Mutating a minibinder against a bacterial HNH endonuclease

The binder covered a surface of a bacterial HNH endonuclease formed by helices, strands and a connecting loop, with exposed phenylalanines flanked by charged side chains. All structures and binding outcomes here were computed, not measured.

Target sequence: MTTTTSDFRNELIRLLAKAQEFGFIAVDINAGQIHRRVGDYPGKDHRMPACCAAMLGTMTLDDEIVVQPPSGKGARLTIRYRLPRPPVK

Starting binder, 65 residues: MSEVLREGKEAIEALEIVLNSKEGFKDDSDKKFLKSELKKLKKAVSNADDKEIEEIFNRIKRRIQ

Folding the sequences together gives this model.
């Protein structure tokens, strides 16, 4: 079974929701951390571009990229998400 | 598995990530508190001690919120 962008997005949202529930005001999320939690990473079948796309696609104007890997879509991508999250719909 | 136990496992994951963040605390002094509570939470989850898990959640929320 191949991981998808939806799998990465769902894991990211779940982690952000839990951090928000405790009252944290921001959290730094690293793409490698997300991919390891979803699975198939490290390894030859990884989907790091899809993981990075999910992370970038979840950003609002208040969020910021704190580590931009040279390729733009590598495991070092780290985004600071502000909490609480605005409604997604 | 109980809902509290599931929430405890998810909270461990989230707290580990928050503790690695440079910016995520209203007060930087809270980091040591959270490291101690995370150790207790891991033990409580390992023991399936739902009451202790809920108590840990409440302590964290009172301190952080």
């Amino acid at each position: 079974m191949t991981t998808t962008t939806s799998d990465f997005r769902n894991e990211l949202i779940r982690l952000l929701a839990k951090a928000q529930e405790f009252g944290f005001i921001a959290v730094d999320i690293n793409a490698g951390q997300i991919h390891r939690r979803v699975g198939d990473y490290p390894g030859k079948d990884h989907r790091m571009p899809a993981c990075c796309a999910a992370m970038l696609g979840t950003m609002t104007l208040d969020d910021e990229i704190v580590v931009q890997p040279p390729s733009g879509k590598g495991a070092r991508l780290t985004i600071r998400y502000r909490l609480p999250r605005p409604p997604v719909k | 598995m109980s809902e509290v136990l599931r929430e405890g496992k998810e909270a461990i994951e989230a707290l580990e990530i928050v503790l690695n963040s440079k910016e995520g605390f209203k007060d930087d002094s809270d980091k040591k508190f959270l490291k101690s509570e995370l150790k207790k939470l891991k033990k409580a989850v390992s023991n399936a001690d739902d009451k202790e898990i809920e108590e840990i959640f409440n302590r964290i929320k009172r301190r952080i919120q």

The binder met the target through its first helix, the following loop and its third helix, with a further contact from the second helix. All mutations were in the binder. Each step was built on and compared with the running best, initially the starting design.

Step 1. Ile64Leu reduced predicted binding. In the third helix, Ile64 had packed against target Gly23 and Phe24, whereas leucine met target Phe22 instead, and binder Gln65 lost its packing on that ring. The two side chains are equally large, so branching probably mattered.

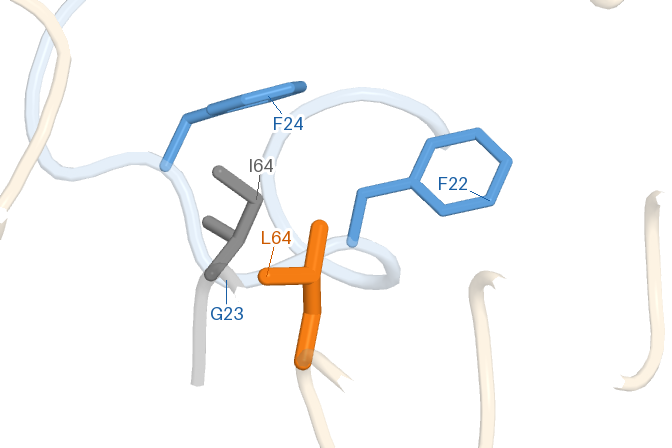
Ile64Leu beside target Phe22, Gly23 and Phe24, with the old side chain gray, the new one orange and target residues blue. The close-ups each come from a single predicted structure, whose polar contacts are dashed; only those that persist from model to model count as bonds in the text.

Step 2. Leu34Gln + Lys61Ala weakened the modelled interaction. Gln34, in the second helix, stayed against target Phe24 and added a hydrogen bond to the backbone of target Phe22, but Ala61 gave up lysine's packing on Phe22. Backbone hydrogen bonds with target Glu21 and Asp28 also disappeared. Either mutation could have been responsible.

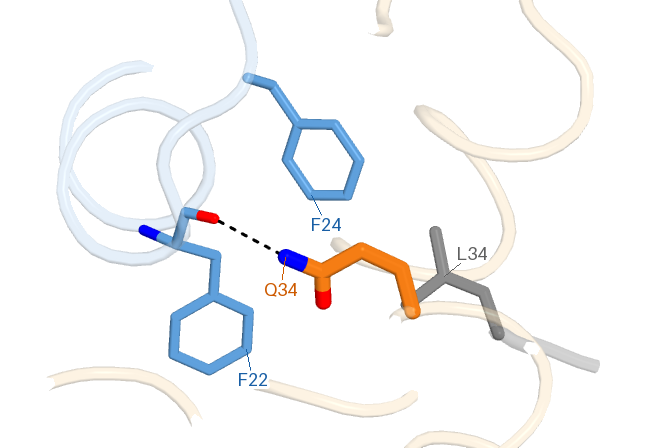
Leu34Gln with target Phe22 and Phe24.

Step 3. The predicted effect of Glu10Tyr + Lys61His + Gln65Glu was negative. Tyr10, in the first helix, traded a salt bridge with target Arg14 for packing that extended to target Lys18, and His61 stayed on target Phe22. Terminal Glu65 lost glutamine's contacts with target Glu21 and Phe22, perhaps repelled by the acidic Glu21.

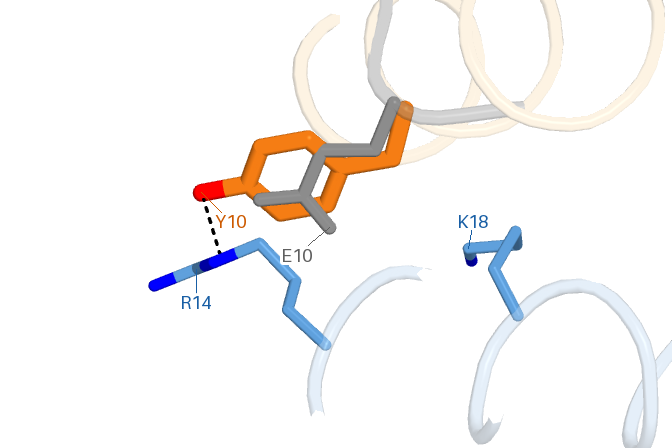
Glu10Tyr with target Arg14 and Lys18.

Step 4. Glu23Lys left predicted binding essentially unchanged. This loop residue lost its salt bridges to target Arg80 and Arg82 but still lay against Arg80. Exposed ion pairs compete with water, which may explain the tolerance of a charge reversal. The starting design remained the running best.

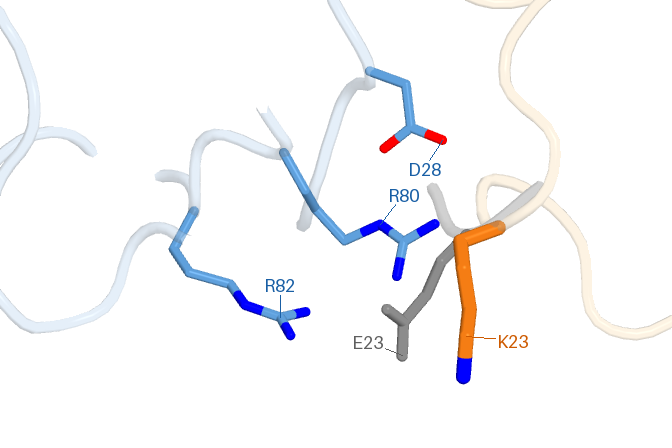
Glu23Lys near target Asp28, Arg80 and Arg82.

Step 5. Glu13Ala + Leu15Gln + Lys61Arg sharply reduced predicted binding, and no reliable complex emerged. Glu13 had paired with target Arg14 and Arg37, binder Leu15 had touched target Phe22 and Phe24, and Lys61 had rested on Phe22. A polar amide between aromatic rings was one plausible cost.

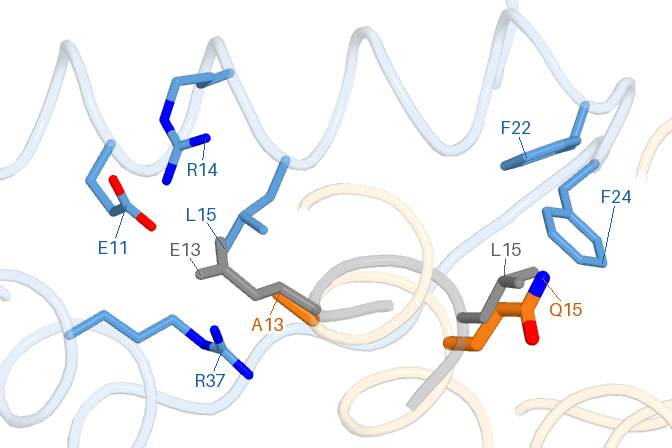
Glu13Ala and Leu15Gln with target Glu11, Arg14, Leu15, Phe22, Phe24 and Arg37.

Step 6. Leu15Tyr + Glu23Met had a strongly negative predicted effect, leaving the binder's placement uncertain. Tyrosine may have been too bulky for leucine's site against target Phe22 and Phe24. Methionine also removed the charge facing target Arg80 and Arg82, although step 4 suggested that charge was dispensable.

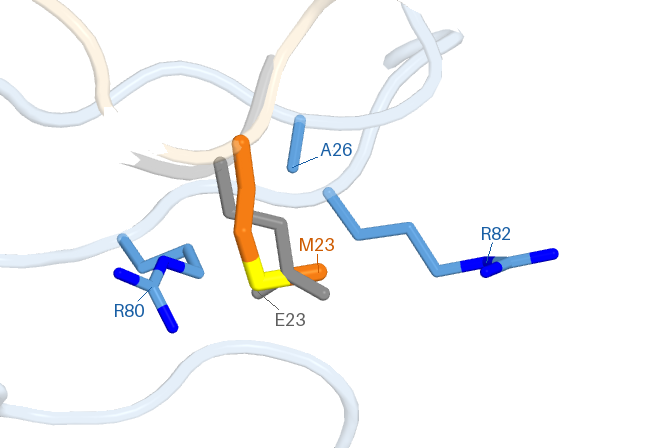
Glu23Met near target Ala26, Arg80 and Arg82.

Step 7. With Ile60Asp + Gln65Arg, the modelled interaction became much weaker and no dependable arrangement was found. Both original residues had packed on target Phe22, and Gln65 had hydrogen-bonded to the target Glu21 backbone. Aspartate at a hydrophobic contact was probably costly, but was not tested alone.

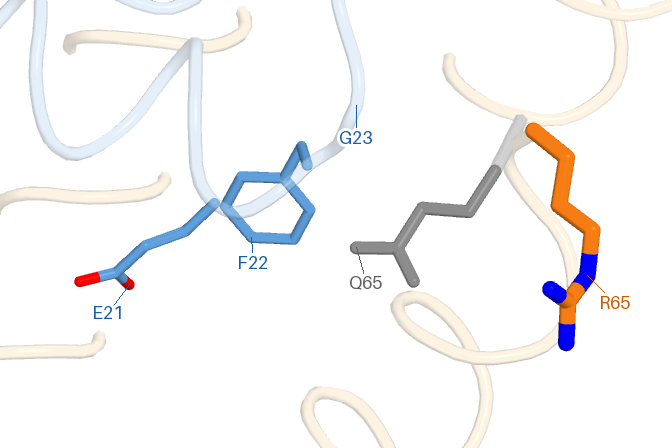
Gln65Arg beside target Glu21, Phe22 and Gly23.

Step 8. Glu10Thr + Glu13Gln greatly improved predicted binding and became the running best. Both first-helix residues exchanged salt bridges with target Arg14 for hydrogen bonds. Thr10 also packed on target Lys18, while Gln13 kept its packing on target Arg37 without the salt bridge and no longer held a negative charge near target Glu11. Binder Glu7 gained a salt bridge to Lys18, though close to the like-charged target Glu21. Neutral polar groups apparently suited this mixed-charge patch, but their separate contributions were unresolved.

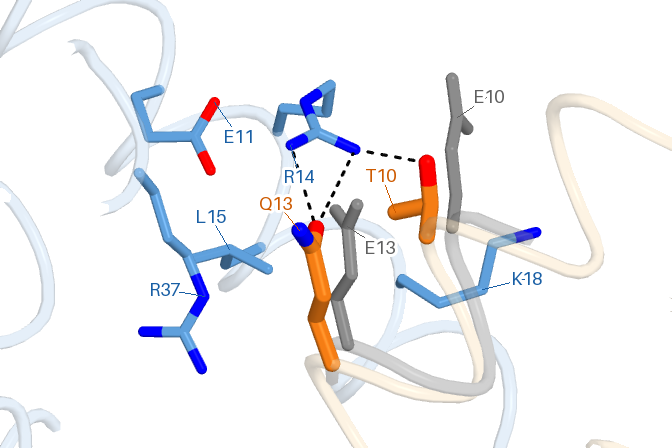
Glu13Gln and Glu10Thr with target Glu11, Arg14, Leu15, Lys18 and Arg37.

Step 9. Lys22Pro strengthened the modelled interaction and was carried forward. Lysine's backbone had hydrogen-bonded to target Asp28, whereas proline only grazed Asp28 and target Arg80. The contacts did not explain the gain; proline may have stiffened the loop in a suitable shape.

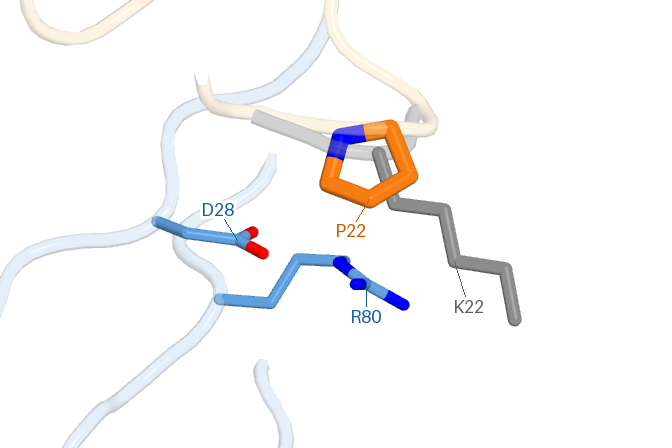
Lys22Pro near target Asp28 and Arg80.

Step 10. Predicted binding fell steeply with Val18Ala. Alanine, late in the first helix, still touched target Phe24 and Val27, and binder Leu19 now reached Phe24, but packing on target Lys18 and Glu21 was lost elsewhere. The smaller side chain probably underfilled this hydrophobic site.

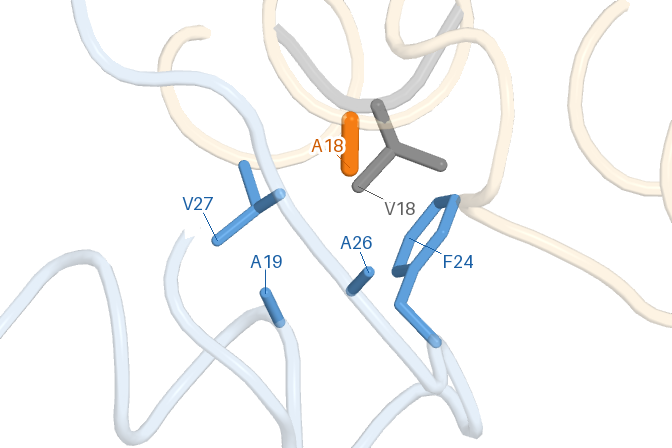
Val18Ala with target Ala19, Phe24, Ala26 and Val27.

Step 11. Ile64Leu, repeated on the current running best, again had a negative predicted effect. Isoleucine had spanned target Phe22, Gly23 and Phe24, while leucine retained only Phe24. Binder Gln65 again left Phe22, supporting the inference that this loop preferred isoleucine's shape.

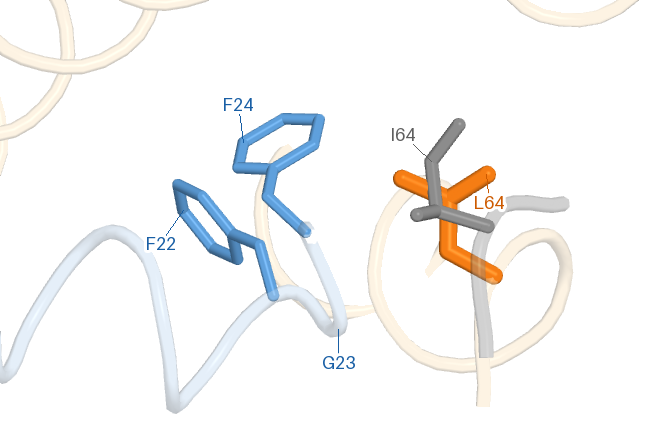
Ile64Leu against target Phe22, Gly23 and Phe24.

Step 12. Glu23Met + Ile64Met made the modelled interaction far weaker. Met23 packed on target Ala26 and Arg80 in place of the salt bridges, while Met64 only brushed target Phe22 and Phe24. Binder Val18 and Ser21 both lost contact with target Val27. Looser packing at position 64 fitted the leucine results, though Met23 may have contributed.

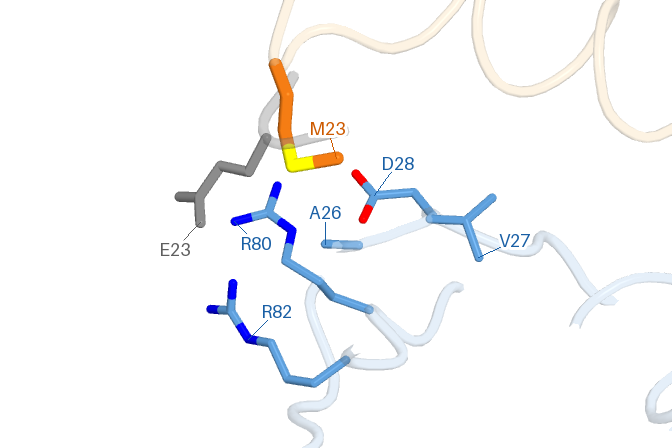
Glu23Met with target Ala26, Val27, Asp28, Arg80 and Arg82.

Step 13. Glu7Ser + Val18Phe + Lys26Arg greatly reduced predicted binding. Ser7 lost the salt bridge to target Lys18, and Arg26 stayed on target Ile25. Phe18 extended valine's contacts to target Leu15, Lys18, Ala19 and Phe22, yet binder Thr10 and Ala11 lost packing on that same helix. The larger ring may have wedged the helices apart.

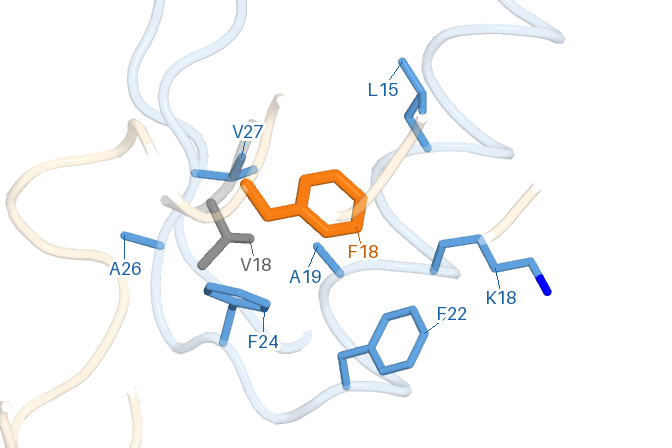
Val18Phe among target Leu15, Lys18, Ala19, Phe22, Phe24, Ala26 and Val27.

Step 14. For Ala11Arg + Lys26Ile, the predicted effect was strongly negative, and the complex could not be modelled with confidence. Ala11, in the first helix, had sat against target Lys18 and Phe22, where arginine could bring crowding and charge repulsion. The loop's Lys26 had rested on target Ile25, and its replacement could also have mattered.

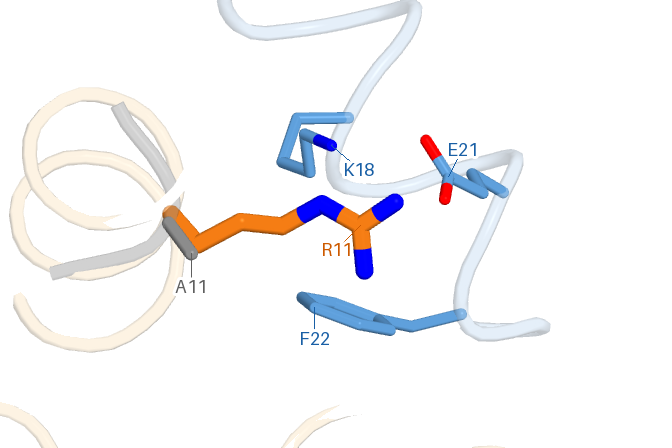
Ala11Arg, overlaid on the earlier design's pose, beside target Lys18, Glu21 and Phe22.

Step 15. Ala14Lys + Ser21Gly + Phe57Leu caused a large drop in predicted binding, with no trustworthy placement. Ala14 had packed on target Lys18, Ser21 had touched target Val27 and hydrogen-bonded to the target Asp28 backbone, and Phe57 had met target Phe22. Charge repulsion, a looser loop and lost aromatic packing were all possible causes.

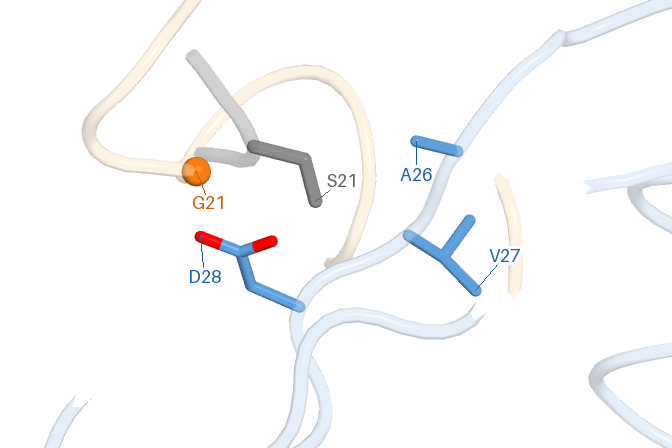
Ser21Gly, overlaid on the earlier design's pose, near target Ala26, Val27 and Asp28.

Step 16. Glu23Lys + Gly24Ala + Leu34Val improved predicted binding, giving a new running best. Lys23 kept the packing on target Arg80 without the salt bridges, Ala24 retained glycine's backbone hydrogen bond with target Ile25, and Val34 remained on target Phe24. Binder Val18 left target Val27, and no new contact explained the gain. Alanine may have restrained the loop, but its effect was not isolated.

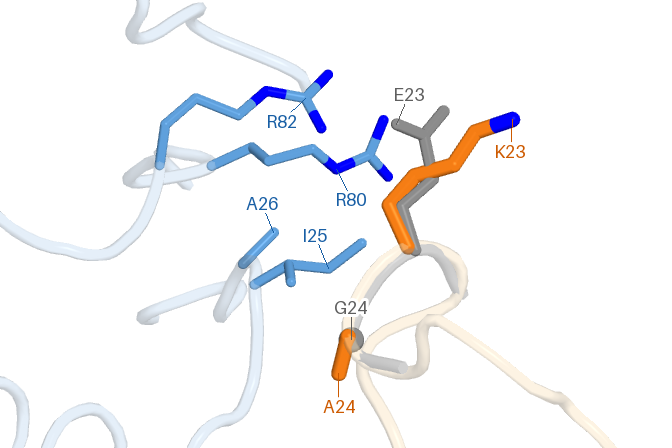
Glu23Lys and Gly24Ala with target Ile25, Ala26, Arg80 and Arg82.

Step 17. Gln13Glu + Val34Leu made no clear difference to predicted binding and was not retained. Glu13 regained its salt bridge to target Arg14, along with its proximity to the like-charged target Glu11, and Leu34 packed on target Phe24 as valine had. Unless the two reversions cancelled, the earlier gains probably owed more to other positions.

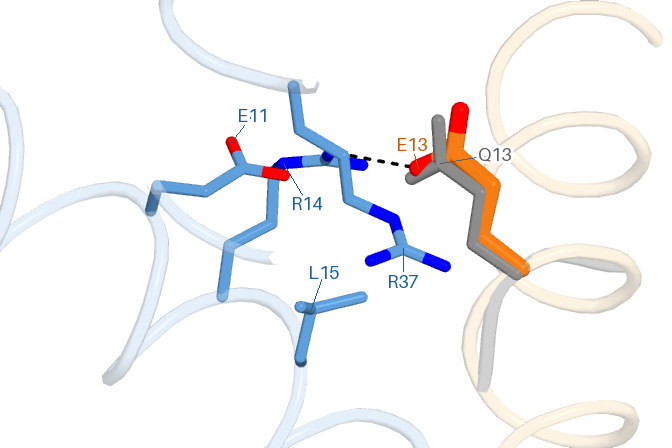
Gln13Glu with target Glu11, Arg14, Leu15 and Arg37.

Step 18. The modelled interaction weakened greatly with Glu7Asp + Ile64Tyr. The shorter Asp7 scarcely reached target Lys18, glutamate's salt-bridge partner. Tyr64 kept target Gly23 and Phe24 but lost Phe22, and binder Gln65 lost its hold on target Glu21 and Phe22. Both ends of the binder thus appeared less well anchored.

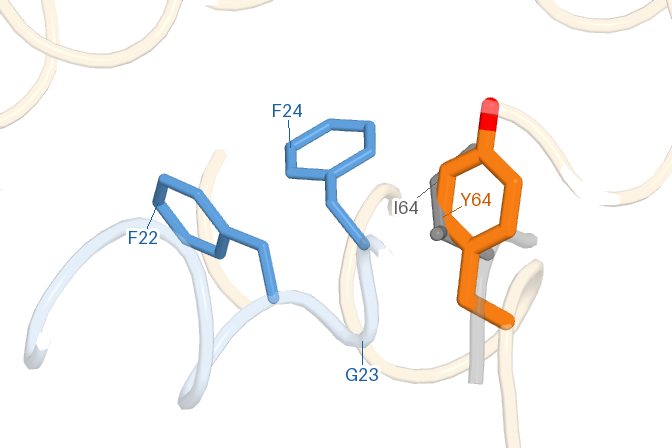
Ile64Tyr beside target Phe22, Gly23 and Phe24.

Step 19. Pro22Leu + Ile60Phe had a large negative effect on predicted binding. Leu22 restored the backbone hydrogen bond to target Asp28 but gave up proline's rigidity. Phe60 still packed on target Phe22, while neighbouring binder Lys61 lost that contact, possibly through crowding.

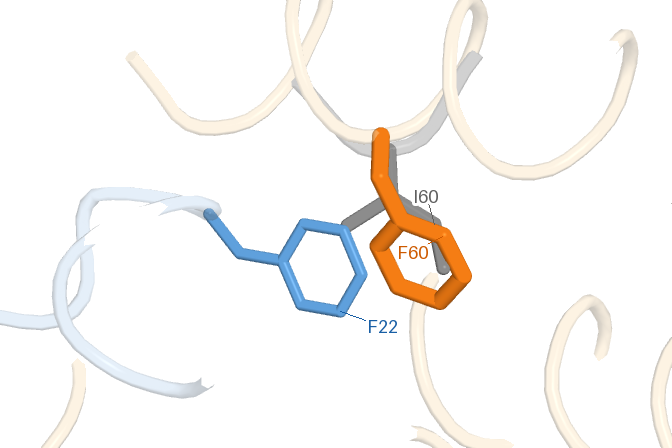
Ile60Phe against target Phe22.

The best design overall came from step 16 and carried Glu10Thr + Glu13Gln + Lys22Pro + Glu23Lys + Gly24Ala + Leu34Val. Its predicted binding was greatly improved over the start, and its interface was modelled with confidence.

Final binder: MSEVLREGKTAIQALEIVLNSPKAFKDDSDKKFVKSELKKLKKAVSNADDKEIEEIFNRIKRRIQ

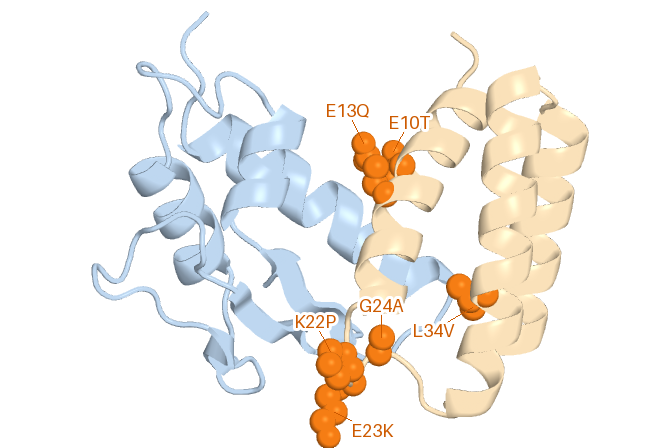
The whole final complex, with the target pale blue, the binder pale orange and side chains that differ from the start shown as orange spheres.

The predictions favored a close hydrophobic fit around target Phe22 and Phe24, supplied by binder Leu15, Val18, Phe25, Val34, Phe57, Ile60 and Ile64, with Lys61 and Gln65 also engaging target Glu21. Single mutations supported valine over alanine at 18 and isoleucine over leucine at 64. Along target Arg14, Lys18 and Arg37, the favored binder helix had a long acidic side chain at 7, threonine at 10, alanines at 11 and 14, and glutamine or glutamate at 13. In the binder loop, the predictions favored proline at 22, with Ser21 and Ala24 hydrogen-bonding to the target backbone, while salt bridges from position 23 appeared dispensable.

On the weaker evidence of combined mutations, the predictions argued against polar or bulkier replacements at binder positions 15 and 60, aromatic rings at 18 and 64, and long basic side chains facing target Lys18.